The target is acetyl-CoA carboxylase from Liquorilactobacillus.

Target sequence: MAEMPSNNQAIKETYLISQRITQHFHPHTKARYQILVVNNRFDQVFNFFFELQRSSQLPHSFPLHQVTYYDLAFLEKIIQLLQAEYGFTFTFRNFTGLFWPSTQQKISKHFRFKLANNLFNKDNLANNNSQNS

Starting binder: MSPEQEKVEKFFDFLAKDAERDLSIFFKEIGVSPDDAEAIIQGVLAFIDSIKFKIQTGIEKRQ

This is the structural model for those sequences.
């Protein structure tokens, strides 16, 4: 049986994801960036990809990190932390019909925690116009 | 990016796009409800993504 993770574990997972983002993110370029979060029911993990597409070029998809503690409340904390830090679009795959346990919000394809996005993130621009520094 | 990683990206991007498009057309044709079709397609795409993730990380470890 896996141990129950703490808030410190969610921060550690977020840090690992952020380090991988830094390896691929080049601020001030004219590129579209997004994070794809995949619900892998077969391995019971959440896979994170960093996707980038420059104008007129093929998109690139890089593996960021795999969250092995398969719990939506744990994932919810990680996503809240990442969305507070980054203005990227988040795409959620294979979460159809699921709800975030703490906020009770439906996990839509392009879900974003509105409070974190509107109140703390001064980059309120849509994914197509947003470049984080 | 290595030539191997570029080939893997292109292959899985192509596979996912074709699977989504072809399944959507087929499910509409045979009358699968939109909700059921979406759930099935999302599961297939997530499975394709799981294979992609394992291959990409395996290549990274070798390089």
């Amino acid at each position: 049986m896996a141990e129950m993770p703490s808030n410190n574990q969610a921060i550690k997972e977020t840090y690992l994801i952020s380090q991988r983002i830094t390896q691929h993110f080049h601020p001030h370029t004219k590129a579209r960036y997004q994070i794809l979060v995949v619900n892998n029911r077969f391995d019971q993990v959440f896979n994170f990809f960093f996707e980038l597409q420059r104008s007129s070029q093929l998109p690139h998809s890089f593996p960021l990190h795999q969250v092995t503690y398969y719990d939506l409340a744990f994932l919810e904390k990680i996503i809240q932390l990442l969305q507070a830090e980054y203005g990227f679009t988040f795409t959620f795959r294979n979460f159809t019909g699921l709800f975030w346990p703490s906020t009770q919000q439906k996990i839509s394809k392009h879900f974003r925690f509105k409070l974190a996005n509107n109140l703390f993130n001064k980059d309120n621009l849509a994914n197509n116009n947003s470049q984080n520094s | 990016m290595s030539p191997e990683q570029e080939k893997v990206e292109k292959f899985f991007d192509f596979l996912a796009k074709d699977a989504e498009r072809d399944l959507s057309i087929f499910f509409k044709e045979i009358g699968v409800s939109p909700d059921d079709a979406e759930a099935i397609i999302q599961g297939v795409l997530a499975f394709i993504d799981s294979i992609k993730f394992k291959i990409q990380t395996g290549i990274e470890k070798r390089q």

Every structure and effect described here rests on computational prediction rather than measurement.

Changing binder Ala46 to Asn, in helix 2, sends computed binding sharply down. The alanine's methyl group rests against target Asn94, whereas the asparagine variant cannot be placed reliably on the target. A larger, polar side chain probably does not fit where the helix comes this close. The starting binder remains the incumbent, the best design so far and the parent of the next variant.

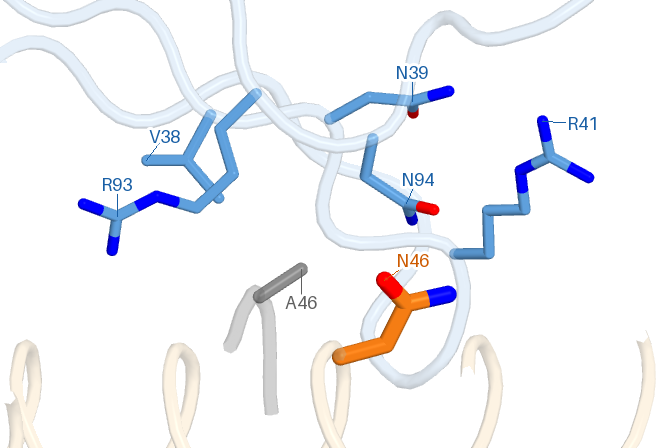
Ala46 to Asn, with the old side chain in gray, the new one in orange, and target residues including Val38, Arg93 and Asn94 in blue. In every panel, a dashed line is a polar contact in that particular model; the discussion ignores those that don't recur across predictions.

Glu38 to His, Asp49 to Gly and Phe53 to Ile, all in helix 2, are together computed to be highly unfavorable. In the incumbent, Glu38 only grazes target Thr96, but Asp49 lies against target Val38 and Phe49 and forms a salt bridge with Arg93. Binder Phe53 sits among target Asn47, Phe49, Pro63, His65 and Gln66. The variant has no dependable bound structure and is dropped. Losing the charge pair or the ring could explain this, though the effects cannot be separated.

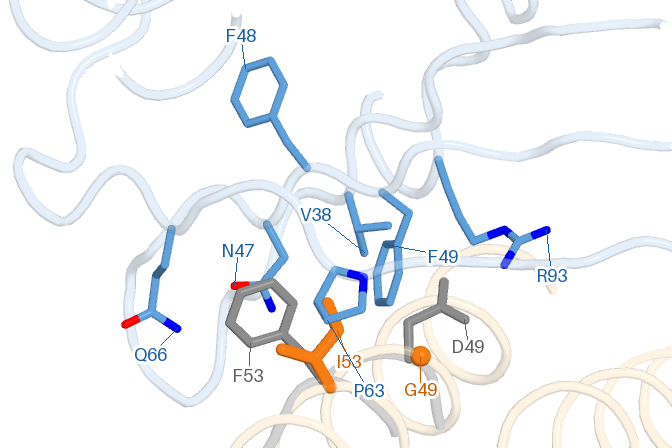
Phe53 to Ile and Asp49 to Gly, laid onto the earlier design's pose, with target residues including Val38, Phe49, Pro63 and Arg93.

A helix 2 variant carrying Leu45 to Ile, Gln56 to Ile and Glu60 to Asp is predicted to bind far more weakly, and the incumbent stays. Leu45 normally leans on target Arg93, Gln56 hydrogen-bonds to the backbone of target Ser61 and touches Pro63, and Glu60 pairs with target Arg20. The new contacts are too uncertain to read. Isoleucine has no side-chain hydrogen-bonding group, aspartate has less reach than glutamate, and all three replacements favor a helix less, so several costs may add up.

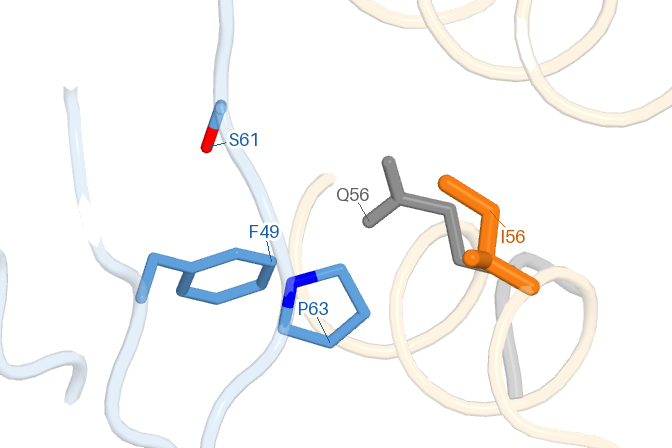
Gln56 to Ile beside target Phe49, Ser61 and Pro63.

With Asp13 to Tyr in helix 1, computed binding goes up by a large margin. The aspartate hardly reaches target Pro59, while the tyrosine lies against both Leu58 and Pro59. These nonpolar loop residues offer little to a short, charged side chain, and covering them with an aromatic ring is the likely source of the gain. This variant becomes the incumbent.

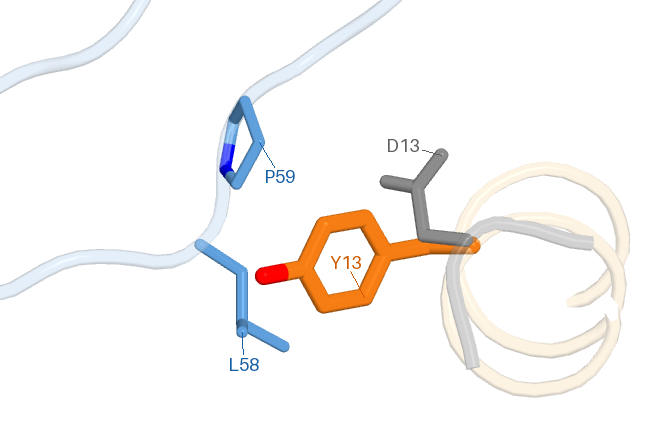
Asp13 to Tyr beside target Leu58 and Pro59.

Combining Gly43 to Leu, Phe47 to Met and Phe53 to Leu in helix 2 brings computed binding down steeply. In the incumbent, the Gly43 backbone hydrogen-bonds to target Asn94, Phe47 meets target Phe42, and Phe53 covers the strand surface around target Phe49 and Pro63. No trustworthy arrangement emerges for the variant, which is set aside. Removing two rings may leave the surfaces poorly matched, but no single substitution can be blamed.

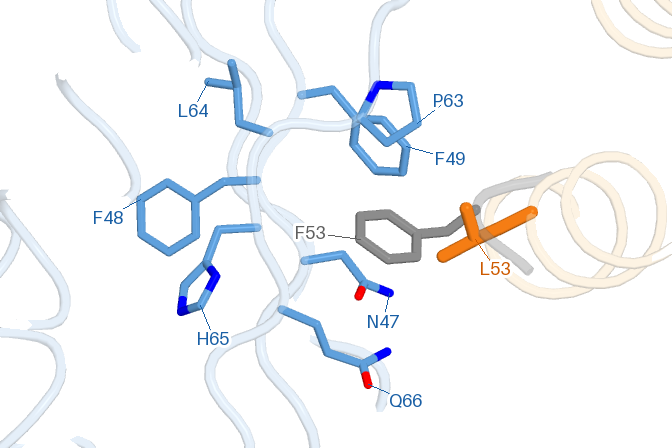
Phe53 to Leu among target residues including Asn47, Phe49, Pro63 and His65.

Phe53 to Val on its own is computed to be strongly unfavorable and is not kept. The phenyl ring spans target Asn47, Phe49, Pro63, His65 and Gln66, and with valine the binder no longer settles into a clear position. Being hydrophobic appears insufficient here, since a short, branched side chain probably cannot cover so broad a patch.

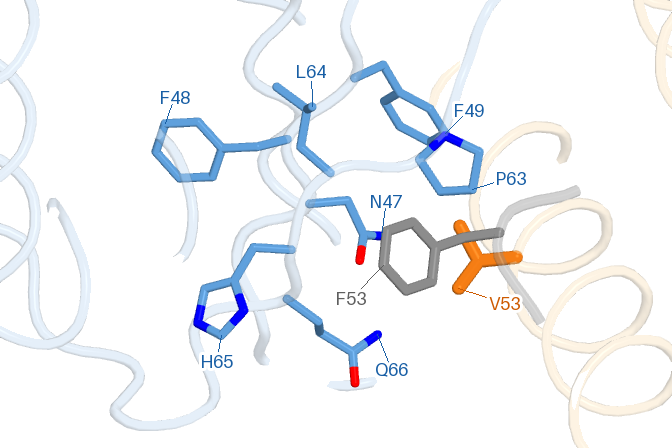
Phe53 to Val with target residues including Phe49, Pro63, His65 and Gln66.

Substituting Glu29 to Lys in helix 1 leaves computed binding about where it was. Neither side chain keeps up any contact with the target, which is presumably why even a charge reversal makes little difference. The incumbent is unchanged.

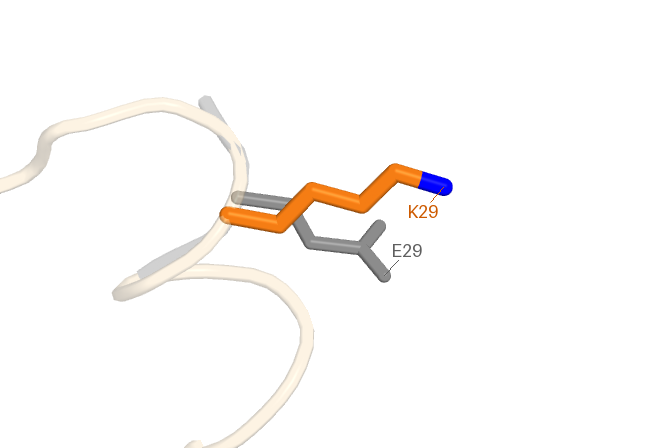
Glu29 to Lys, with no target residue near enough to be drawn.

Phe14 to Glu in helix 1, with Gln42 to Glu and Gln56 to Met in helix 2, gives a variant predicted to bind more weakly. Glu14 gives up the phenylalanine's contact with target Leu58. Glu42 keeps the hydrogen bond to the backbone of target Asn94 but not the packing, while Met56 stays against target Pro63 without bonding to Ser61. Binder Glu9 and Lys52 also lose hydrogen bonds. New interactions, including salt bridges from binder Glu20 and Glu38 to target Arg112 and Lys109 respectively, apparently do not compensate, and the incumbent stands.

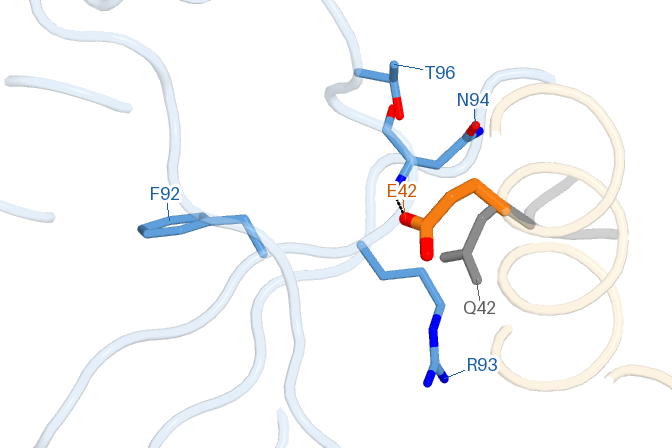
Gln42 to Glu near target Phe92, Arg93, Asn94 and Thr96.

When Glu9 to Lys and Tyr13 to Arg in helix 1 accompany Glu60 to Ala in helix 2, computed binding goes far down. The replaced residues serve different parts of the target: Glu9 bonds to His60 and the Ser61 backbone, Tyr13 covers Leu58 and Pro59, and Glu60 pairs with Arg20. The variant's placement is unresolved, and it is discarded. A charge facing the nonpolar loop and a missing salt bridge are both plausible causes.

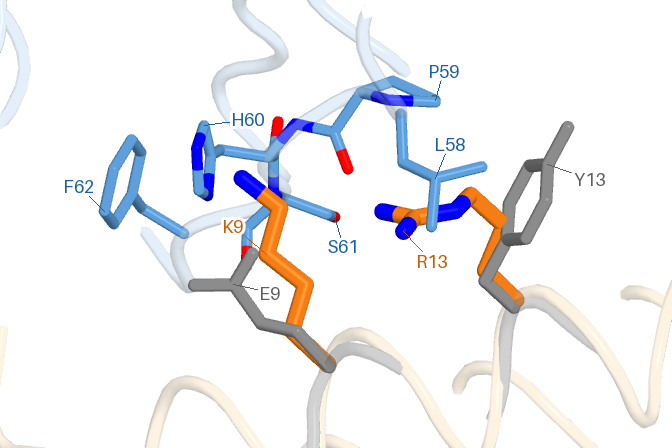
Glu9 to Lys and Tyr13 to Arg, laid onto the earlier design's pose, along target Leu58 through Phe62.

Glu9 to Leu alone is computed to be roughly neutral. The glutamate's hydrogen bonds to target His60 and Ser61 give way to leucine packing against the same residues, while binder Met1 and Lys10 pick up contacts with target His60 and Leu58 respectively. Nonpolar contact seems able to stand in for the polar bonds here. The incumbent retains Glu9.

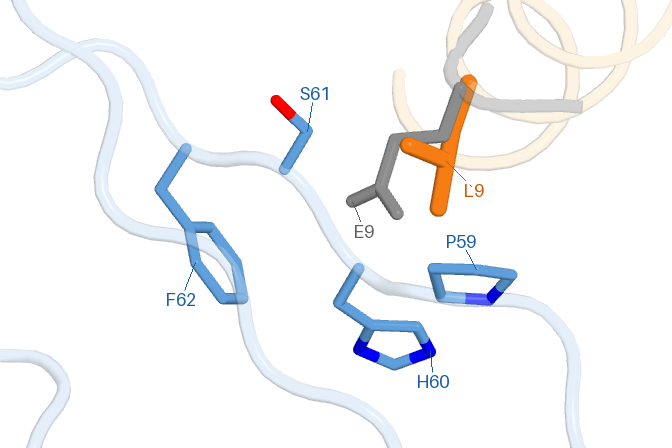
Glu9 to Leu beside target Pro59, His60, Ser61 and Phe62.

For Tyr13 to Leu, Glu38 to Gln and Gln56 to Ala together, computed binding goes down. Leu13 still touches target Leu58 and Pro59, but its neighbor Phe14 loses hold of Leu58. Gln38 has no lasting partner, and Ala56 meets target Pro63 without the glutamine's bond to the Ser61 backbone. Binder Glu9 and Lys52 lose contacts too, although Ser50 gains a bond to target Asn40. The smaller side chains may loosen the fit, but their shares are unknown. None of the substitutions is kept.

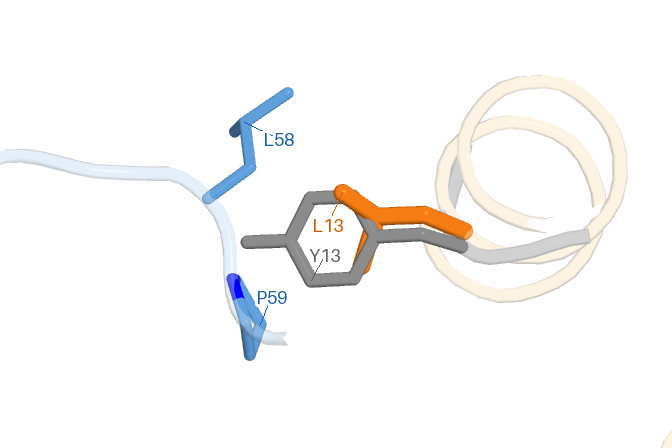
Tyr13 to Leu next to target Leu58 and Pro59.

The single substitution Phe53 to Arg yields a design predicted to bind much more weakly, so Phe53 stays. The ring's contacts around target Phe49 and Pro63 are replaced by no credible bound arrangement. Arginine has the length that valine lacks but is flexible and charged, so the two results suggest that this site prefers a broad, flat, uncharged group.

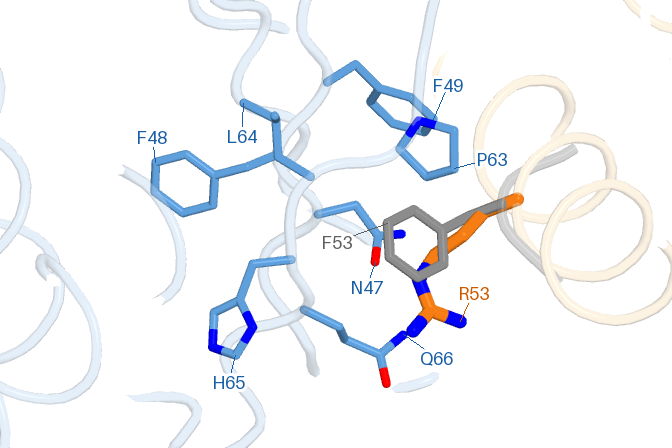
Phe53 to Arg among target residues including Asn47, Phe49, Pro63 and Gln66.

Gln42 to Leu, in helix 2, is computed to be very unfavorable and is not adopted. Glutamine lies against target Asn94 and hydrogen-bonds to its backbone, whereas leucine contacts target Lys109 instead. Farther away, binder Glu9 loses its bond to target His60, and binder Lys52 leaves target Phe49. The polar tip of Gln42 may therefore help hold the whole binder in position.

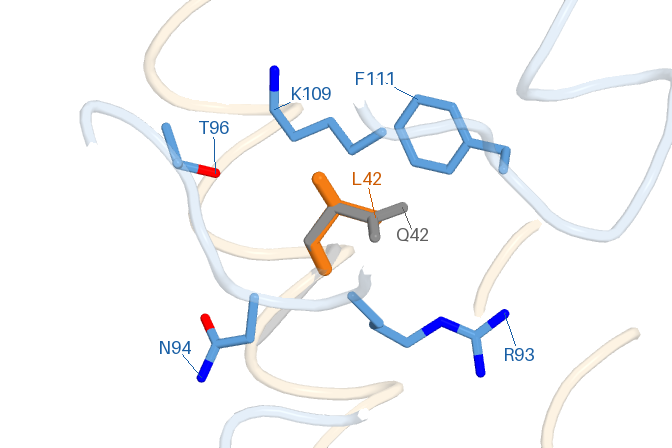
Gln42 to Leu, with the old binder laid onto the new pose, near target residues including Asn94, Thr96 and Lys109.

After Glu38 to Asn in helix 2, computed binding is essentially level. Both residues merely brush target Thr96, so neither the charge nor the extra length of glutamate seems to matter much at this edge. The incumbent carries on.

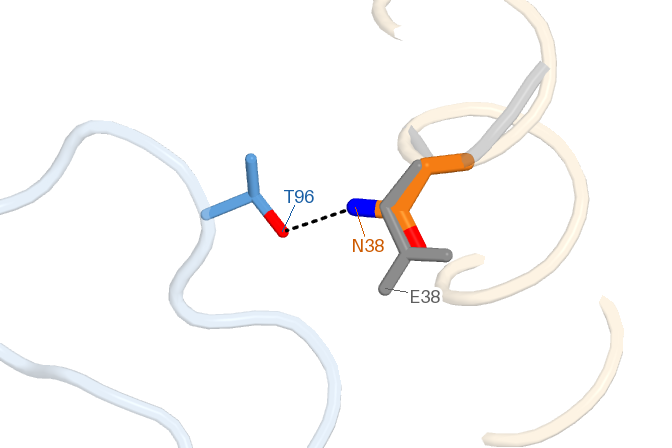
Glu38 to Asn near target Thr96.

The variant with Lys52 to Tyr in helix 2 is predicted to bind more tightly. Lysine rests on target Phe49 and hydrogen-bonds to Ser61. Tyrosine lies against both and bonds to the Ser61 backbone, while binder Gln56 gives up its own bond to that backbone. A rigid ring with a hydroxyl probably suits this meeting of aromatic and polar surfaces better than a flexible chain does. Tyr52 joins Tyr13 in the new incumbent.

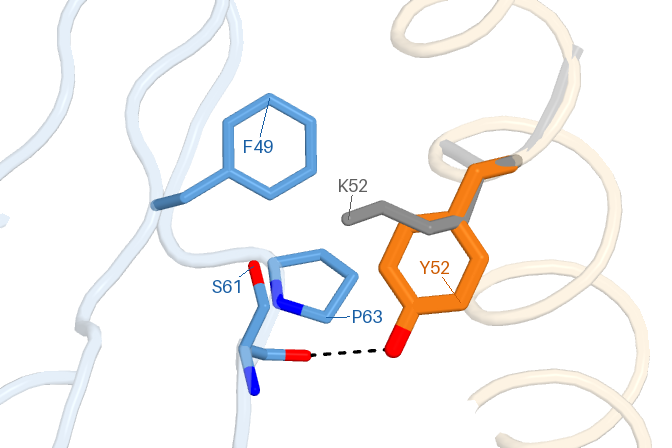
Lys52 to Tyr, with the old binder laid onto the new pose, beside target Phe49, Ser61 and Pro63.

Ala16 to Lys and Glu29 to Lys in helix 1, plus Ser50 to Gly in helix 2, are computed to be favorable as a set. Their own contacts do not explain why. Lys16 brings a positive charge near target Arg93, where alanine had no steady partner, Lys29 stays clear of the target, and Gly50 skims target Asn40 and Asn47 as serine did. The binder may sit a little differently, since its Gln42 gains a hydrogen bond to target Thr96 and its Phe47 gains contact with target Phe42. All three substitutions enter the incumbent, although Glu29 to Lys was neutral alone.

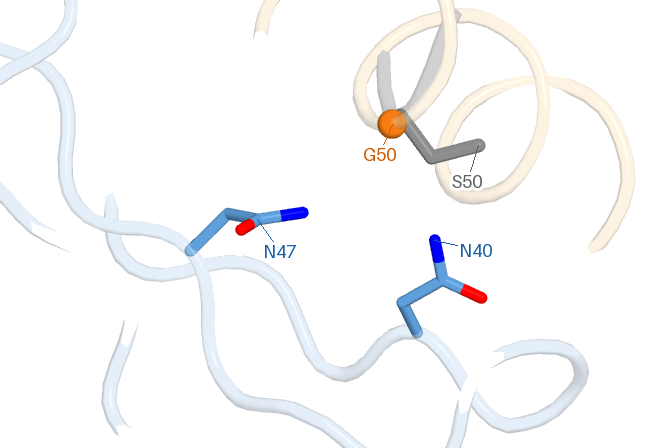
Ser50 to Gly beside target Asn40 and Asn47.

Changing Gly43 to Tyr in helix 2 has no clear effect on computed binding. The glycine's backbone hydrogen bond to target Asn94 is exchanged for ring contact with target Arg41, and binder Leu45 comes away from target Arg93. There appears to be room for a large side chain, with gains and losses roughly cancelling. The incumbent keeps Gly43.

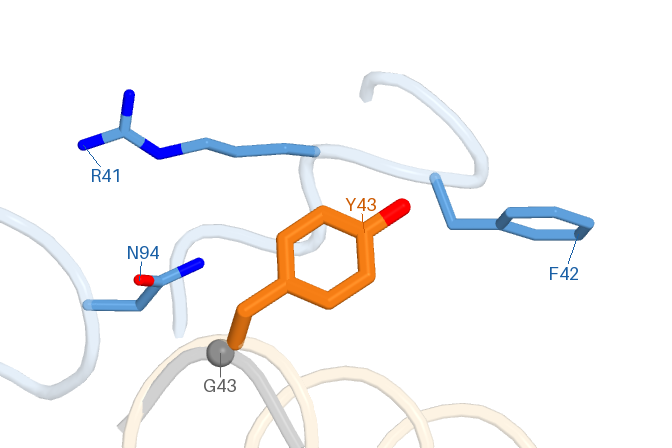
Gly43 to Tyr near target Arg41, Phe42 and Asn94.

With Glu9 to Tyr, Asp49 to Gln and Gly50 to Thr, the binder is predicted to bind far more weakly. Tyr9 lies against target Pro59 and His60 and bonds to their backbone, and Thr50 hydrogen-bonds to target Asn40 and Asn47. Gln49, however, keeps the packing on target Val38 and Phe49 without the salt bridge to Arg93, and binder Gln42 loses its bonds to target Asn94 and Thr96. These losses plausibly outweigh the new bonds, though no substitution is isolated. The incumbent holds.

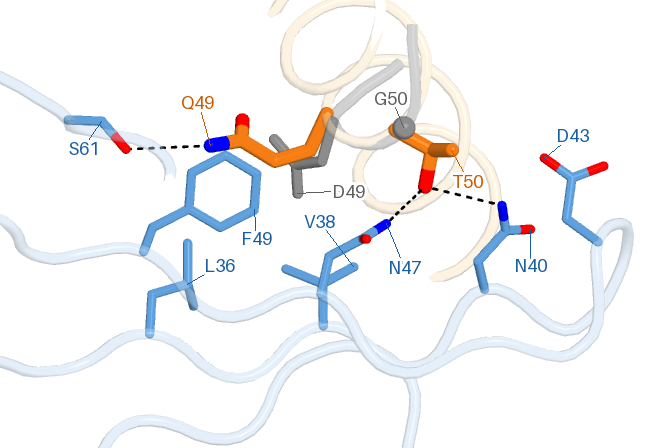
Asp49 to Gln and Gly50 to Thr with target residues including Val38, Asn40, Asn47 and Phe49.

The best design overall carries Asp13 to Tyr, Ala16 to Lys, Glu29 to Lys, Ser50 to Gly and Lys52 to Tyr, and is predicted to bind far more tightly than the start, with a confidently modelled interface.

Final binder: MSPEQEKVEKFFYFLKKDAERDLSIFFKKIGVSPDDAEAIIQGVLAFIDGIYFKIQTGIEKRQ

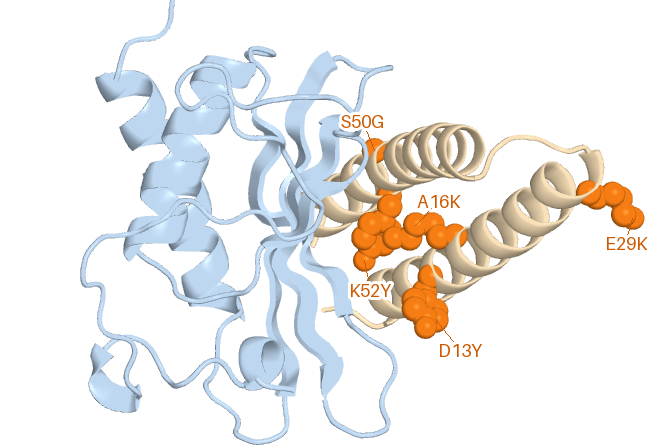
The whole final complex, with the target in pale blue, the binder in pale orange and the side chains that differ from the start as orange spheres.

The predictions favor a binder that lays helix 2 across the target's strands and uses helix 1 to cover the Leu58 and Pro59 loop. Single substitutions give the clearest support for three aromatic binder residues: Phe53 on the patch around target Phe49 and Pro63, Tyr52 against target Phe49 and Ser61, and Tyr13 on the loop. Beside target Asn94, they favor a small residue at binder position 46 and a hydrogen-bonding one at 42. Combined substitutions suggest, less firmly, keeping binder Asp49 and Glu60 opposite target Arg93 and Arg20, rings at binder positions 14 and 47, and little bulk at 50.

Binder positions 9, 29, 38 and 43 each tolerate the one replacement tried there alone. The predictions argue against a short or charged residue at 53, aspartate at 13, asparagine at 46 and leucine at 42, and against accepting new polar contacts at the cost of those that appear to hold helix 2 in place.